User: The target is the ribosomal silencing factor RsfS from Pseudomonas.

Target sequence: MFMSKQKLSSEEIVDLAIAALEDVKGTDILKMDVRDKTSIADYMLICTGSSNRQLNALVENVREKVKAAGVQPLSEEGKGDSDWVLLDLGDVVVHVMTAASRQFYDLERLWQGAEQSRAASAAHHTPGHE

Starting antibody Fv: VH: QVQLVQSGAEVKKPGASVKVSCKASGYTSNLDAIHWVRQAPGQGLEWMGWIIPLLGLANYAQKVQGRVTMTADTSTSTAYMDLRSLRSDDTAVYYCARYDITLGLDVWGQGTTVTVSS VL: DIVMTQTPLSLSVTPGQPASISCKSSQSLLNLLGNTRLYWYLQKPGQPPQLLIYEASNRASGVPDRFSGSGSGTDFTLKISRVEAEDVGIYYCMQALFASVTFGQGTKVEIK

Model: All structures and binding outcomes here are computed, with no experiment behind them.

User: Numbering each chain sequentially, what do heavy L54N and light L97E do?

Model: Heavy L54 rests against target E77 and L86, while light L97 grazes target Q103 and F104. This pair is predicted to diminish binding, so the starting design remains the reference. The antibody shifts, the asparagine loses target L86, and light L32 loses its hydrogen bond to target Q103. Reduced nonpolar contact may contribute.

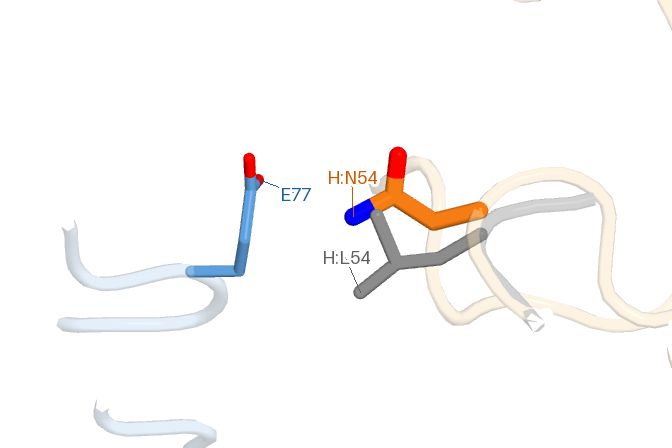
Heavy L54N near target E77, with the old binder laid onto the new pose, the old side chain gray, the new one orange and target residues blue. Throughout, dashed lines are the polar contacts of just the one model drawn; some don't hold up in repeat predictions, and the text doesn't count them.

User: What about heavy A33W, L54K and N59M?

Model: Heavy A33 brushes target Y105, heavy L54 meets target E77 and L86, and heavy N59 lies against target L110. The modelled interface deteriorates sharply, with no reliable placement for the antibody. Tryptophan may be too large for the alanine's space, though its effect is not isolated.

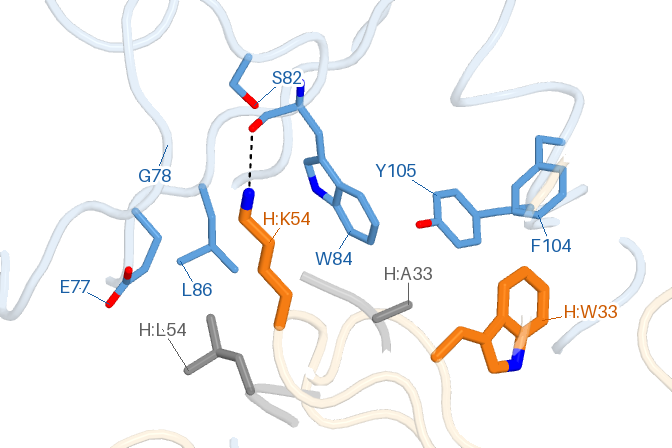
Heavy L54K and A33W with target E77, W84, L86, F104 and Y105.

User: And heavy S29N with light N31S and A99G?

Model: Heavy S29 skims target E77, light N31 skims target A100 and Q103, and light A99 shares a backbone hydrogen bond with target F104. This mutant is expected to enhance affinity and becomes the reference. Glycine keeps the bond, and heavy N29 also brushes target G78 and S82. Heavy W50 and light A96 settle against target F104, and light L97 against target Q103. Removing a methyl group may let the loop fit more closely.

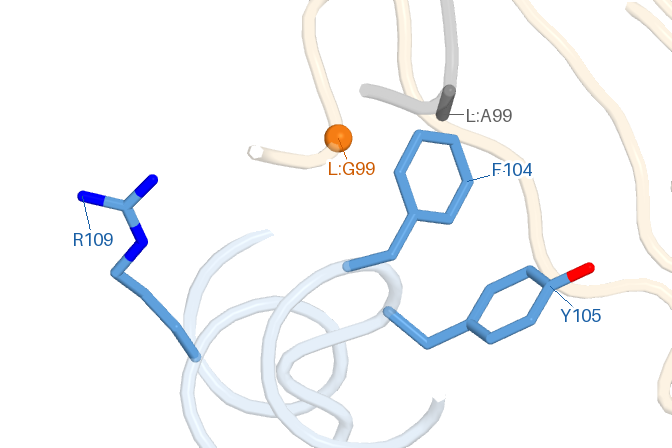
Light A99G with target F104, Y105 and R109.

User: How do heavy H35A and light L97V fare?

Model: Heavy H35 lightly contacts target F104, and light L97 leans on target Q103. The mutations are expected to reduce affinity. Alanine makes no lasting contact, and valine only grazes the target. The pose shifts, separating heavy W50 from target F104 and heavy L57 from target L110. The shorter side chains may give their neighbours less support.

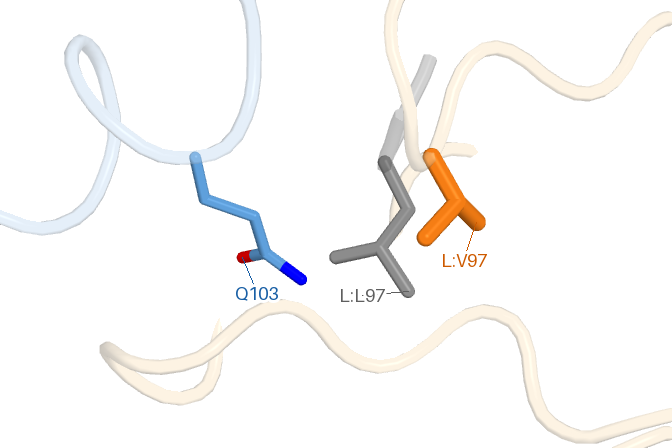
Light L97V beside target Q103.

User: What happens with light A96F and G99F?

Model: Both original residues meet target F104, alanine through packing and glycine through its backbone. The pair is predicted to diminish binding greatly, and no dependable pose emerges. Two added rings probably crowd the space that receives the target's phenylalanine.

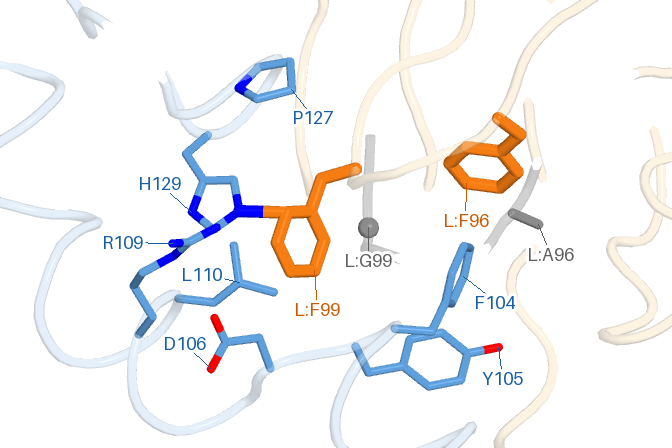
Light G99F and A96F with target F104, Y105, D106, R109 and L110.

User: How about heavy W50V and light N35V?

Model: Heavy W50 spans target F104, Y105 and L110, whereas light N35 just reaches target A100. Here the modelled interface deteriorates severely, leaving the antibody's position uncertain. Losing tryptophan is the likelier cause, since valine cannot cover such a broad hydrophobic patch.

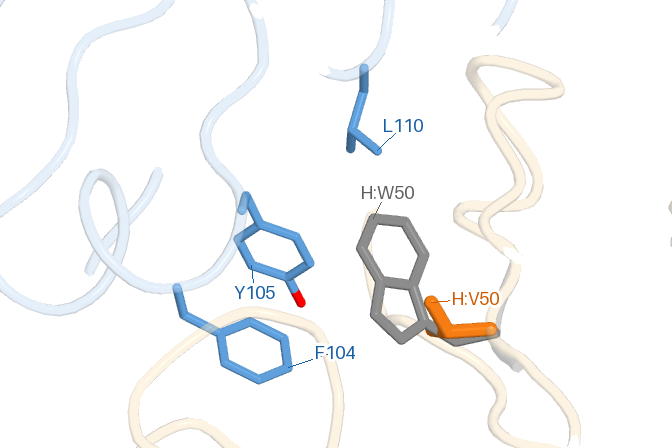
Heavy W50V, laid onto the earlier design's pose, with target F104, Y105 and L110.

User: What comes of heavy N29Q with light L32E and A96L?

Model: Heavy N29 brushes target E77, G78 and S82. Light L32 contacts target Q103 and bonds to it through the backbone, and light A96 meets target F104. The mutant is expected to reduce affinity. Both light positions keep those contacts, but light L97 loses target Q103, light V101 loses target F104, and heavy Q29 misses target E77. The larger leucine may displace its loop neighbours.

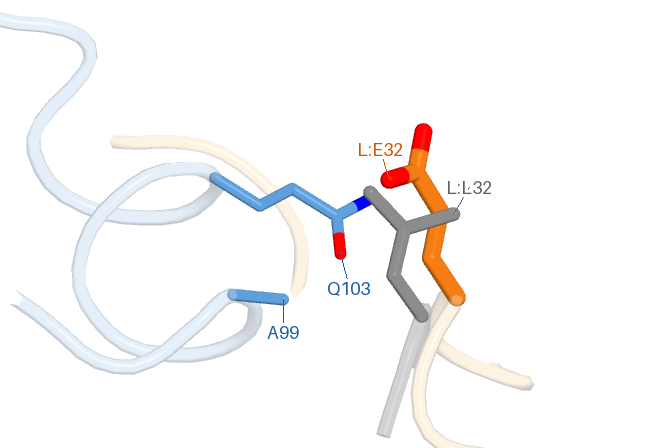
Light L32E with target A99 and Q103.

User: And heavy L57S and Y99L with light L97F?

Model: Heavy L57 covers target L110 and W111, heavy Y99 lies against target F104 and Y105, and light L97 meets target Q103. Together the mutations are predicted to diminish binding steeply. No trustworthy pose shows why, but shrinking two residues on the hydrophobic patch is a plausible cause.

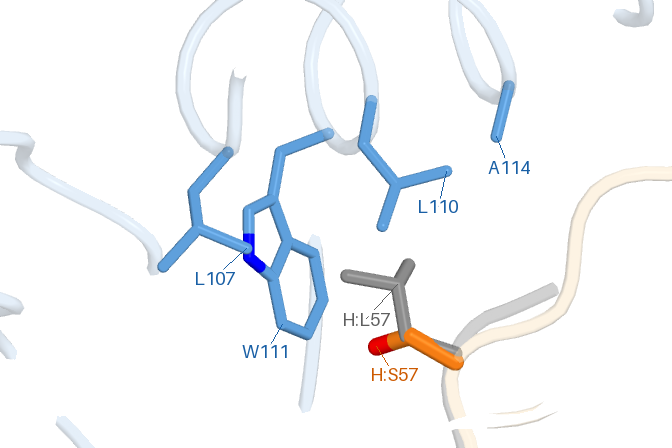
Heavy L57S with target L107, L110, W111 and A114.

User: What do heavy L31R and Y99V change?

Model: Heavy L31 sits against target E77, W84 and L86, and heavy Y99 against target F104 and Y105. Predicted binding is about the same, so the reference stays. Arginine hydrogen-bonds to the backbone of target W84, while valine retains only target F104. In a shifted pose, heavy W50 loses both target rings, but heavy L55 gains target T38, I40 and M44. Gains and losses seem to cancel.

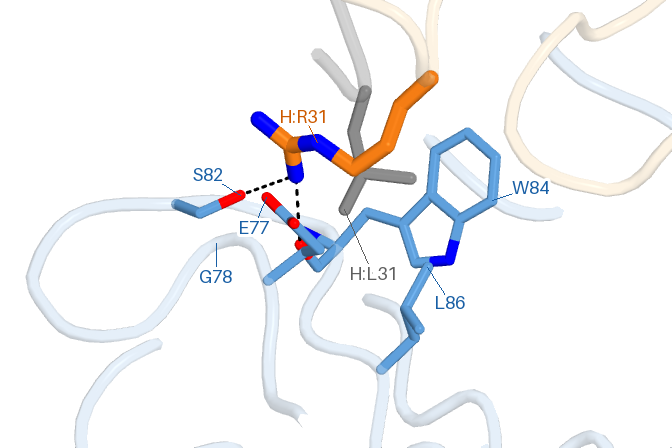
Heavy L31R with target E77, G78, S82, W84 and L86.

User: What about heavy L54K and A58P with light L33E?

Model: Heavy L54 contacts target E77 and L86, heavy A58 has no stable target partner, and light L33 rests on target A100. The combination is predicted to boost binding and becomes the reference. Lysine keeps the leucine's contacts and hydrogen-bonds to target S75, while proline grazes target L110. Glutamate lies against target A99 and A100, bonding to target T98 and the backbone of target A99. Adding hydrogen bonds without sacrificing packing probably helps.

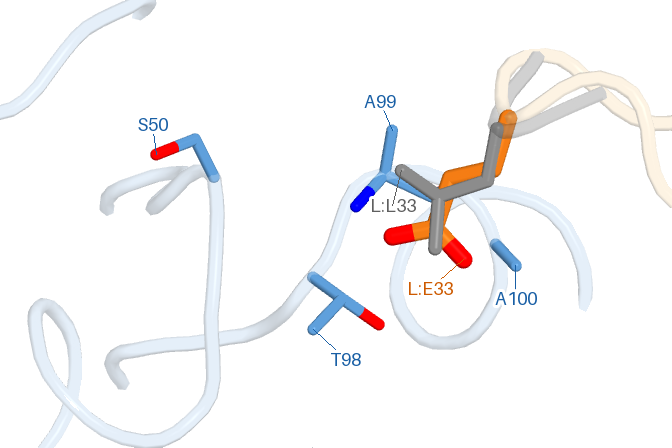
Light L33E with target S50, T98, A99 and A100.

User: How do heavy Y99F and light F98N compare?

Model: Heavy Y99 meets target F104 and Y105, and light F98 leans on target Q103. The modelled interface improves, and both mutations carry forward. Phenylalanine keeps both aromatic contacts, suggesting the hydroxyl is dispensable, while asparagine hydrogen-bonds to target Q103, plausibly a better match for that amide. Heavy I101 gains target A100 and F104, although light V101 loses the latter.

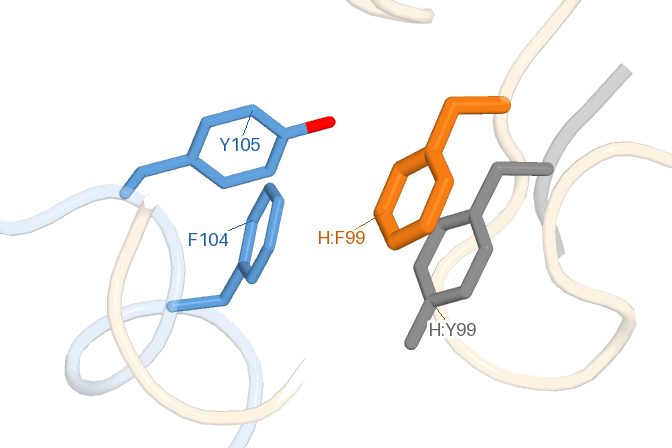
Heavy Y99F with target F104 and Y105.

User: What follows from heavy N30Y and A33F with light A96L?

Model: Heavy N30 skims target E77, heavy A33 sits against target Y105, and light A96 against target F104. This mutant is expected to reduce affinity drastically, and it cannot be placed reliably. All three side chains grow, so crowding around the target's rings is a reasonable guess.

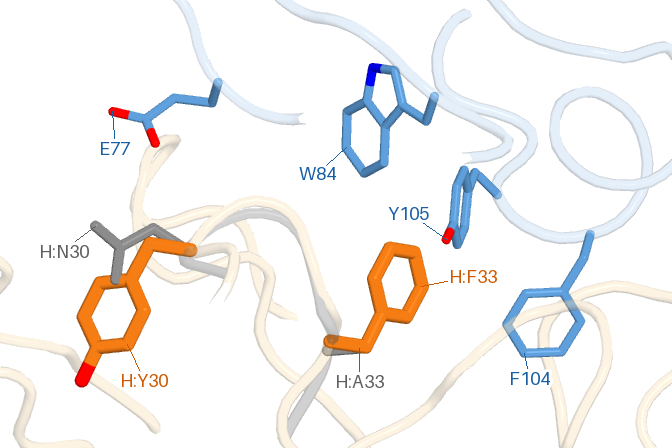
Heavy A33F and N30Y with target E77, W84, F104 and Y105.

User: And heavy I52V with light S31D?

Model: Heavy I52 bridges target W84 and Y105, and light S31 brushes target A100 and Q103. The pair is expected to enhance affinity, making this the reference. Both new residues keep the same partners. The bond from light E33 to target T98, apparently intermittent, reappears, while light A96 loses target F104. These contacts do not clearly explain the gain.

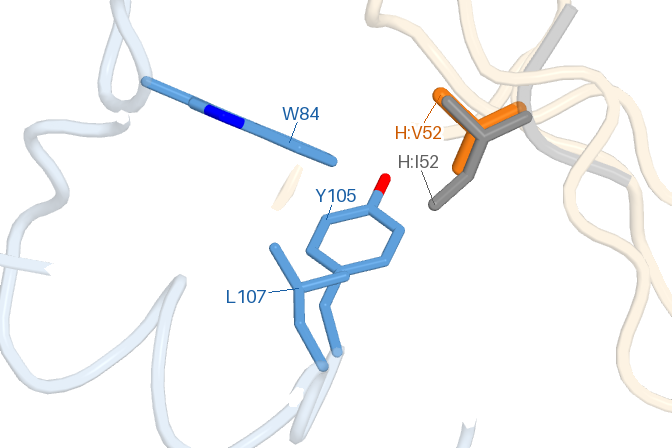
Heavy I52V with target W84, Y105 and L107.

User: What happens with heavy K54L and light G99N?

Model: Heavy K54 bonds to target S75 and contacts target E77 and L86, while light G99 bonds to the backbone of target F104. Expected affinity is essentially unchanged, and the reference stands. Leucine keeps the packing without the hydrogen bond, and asparagine preserves the backbone link. Unless the mutations offset each other, the lysine's bond adds little.

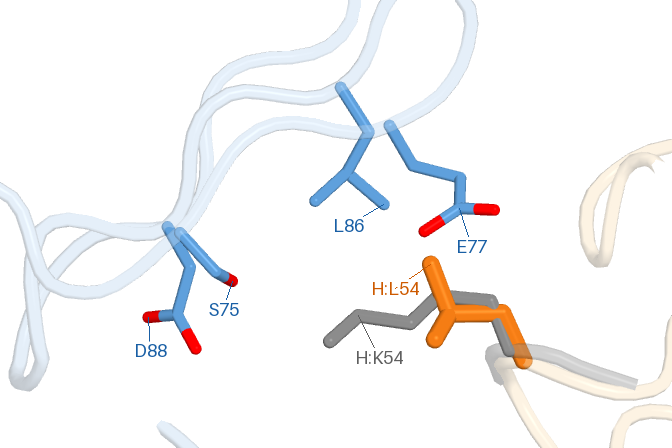
Heavy K54L with target S75, E77, L86 and D88.

User: How about heavy L31D and light G99S?

Model: Heavy L31 nestles against target E77, W84, V85 and L86, and light G99 holds the backbone of target F104. The modelled interface deteriorates greatly. Serine keeps the backbone bond, but aspartate loses the hydrophobic contacts and puts a negative charge beside target E77. Heavy K54 also loses its bond to target S75. Repulsion and lost packing are the likely causes.

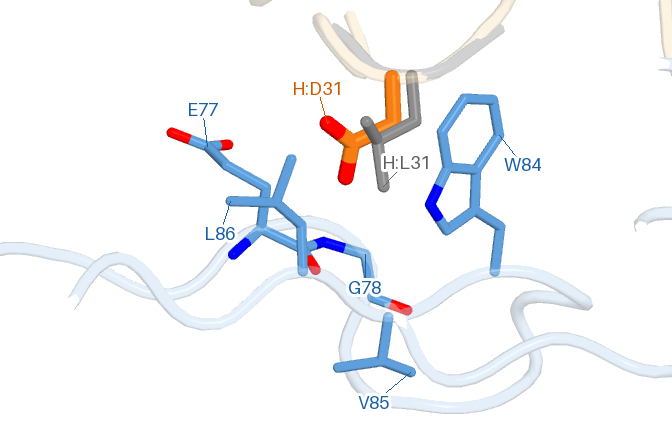
Heavy L31D with target E77, G78, W84, V85 and L86.

User: What do heavy Y27W and A33V with light E33H do?

Model: Heavy Y27 has no persistent target contact, and heavy A33 meets target Y105 through packing and a backbone hydrogen bond. Light E33 bonds to target T98 and the backbone of target A99 and A100. The mutant is predicted to diminish binding sharply. Tryptophan stays unengaged, valine keeps the packing but loses the bond, and histidine makes only glancing contacts. The missing hydrogen bonds probably account for much of the drop.

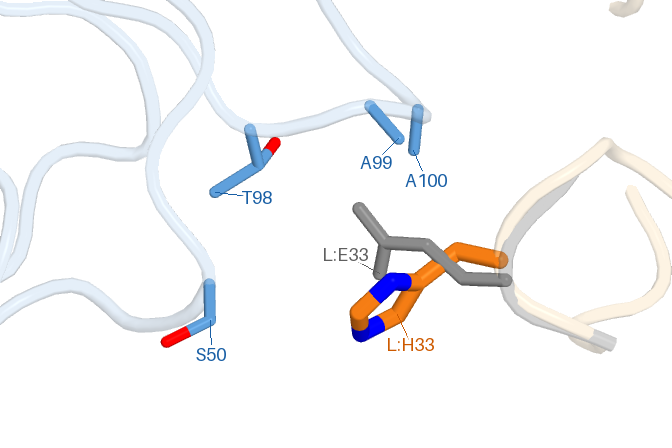
Light E33H with target S50, T98, A99 and A100.

User: And heavy L55R and T102Q?

Model: Heavy L55 lies against target W84, L86 and H95, while heavy T102 has no regular target partner. The pair is expected to reduce affinity. Arginine contacts target L86 and V93 but loses the two rings, and glutamine adds no lasting contact. This largely nonpolar site seems to suit leucine better.

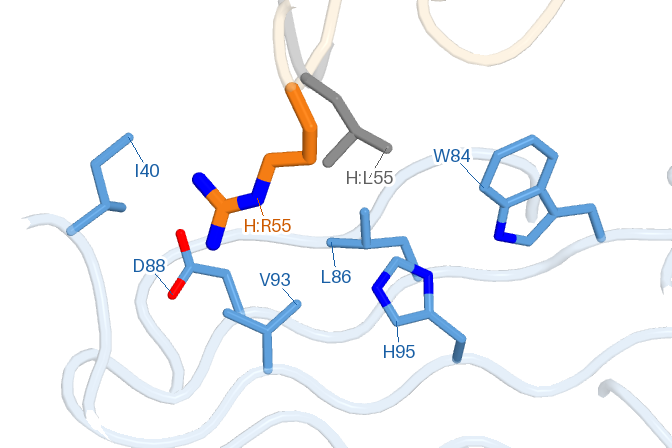
Heavy L55R with target I40, W84, L86, D88, V93 and H95.

User: Which design is best overall?

Model: It is the reference reached with heavy I52V and light S31D. Relative to the start, it carries heavy S29N, I52V, L54K, A58P and Y99F, plus light N31D, L33E, F98N and A99G. Together these are predicted to boost binding greatly, and the interface is modelled with confidence.

Final sequence: VH: QVQLVQSGAEVKKPGASVKVSCKASGYTNNLDAIHWVRQAPGQGLEWMGWIVPKLGLPNYAQKVQGRVTMTADTSTSTAYMDLRSLRSDDTAVYYCARFDITLGLDVWGQGTTVTVSS VL: DIVMTQTPLSLSVTPGQPASISCKSSQSLLDLEGNTRLYWYLQKPGQPPQLLIYEASNRASGVPDRFSGSGSGTDFTLKISRVEAEDVGIYYCMQALNGSVTFGQGTKVEIK

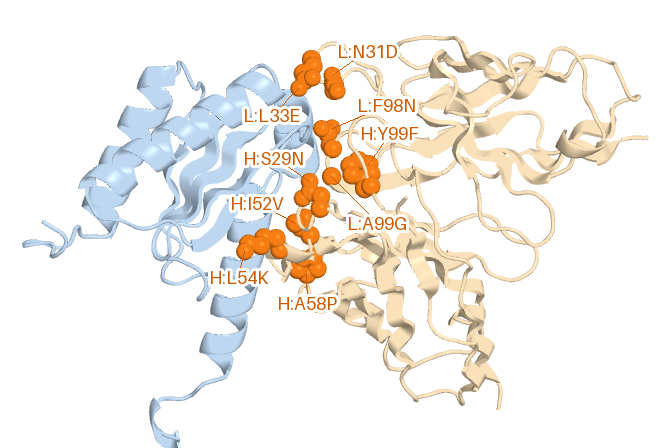
The whole final complex, with the target pale blue, the binder pale orange and side chains that differ from the start as orange spheres.

User: What does this target want from a binder?

Model: The predictions favor hydrophobic cover for two patches. Around target F104, Y105 and L110, they favor aromatic heavy W50 and F99, flanked by heavy L57 and I101 and a small heavy A33. Around target W84 and L86, they favor aliphatic heavy L31, V52 and L55, with lysine or leucine at heavy 54.

The favored light chain supplies hydrogen bonds: light E33 to target T98 and the adjoining backbone, light N98 and the backbone of light L32 to target Q103, and the backbone of light 99, as glycine or asparagine, to target F104.

Since the mutations come in groups, individual preferences remain inferences. The predictions argue against bulky residues at heavy 33 or light 96, a ring at light 99, shrinking heavy W50, arginine at heavy 55, losing the bonds of light E33, and an acid at heavy 31 beside target E77.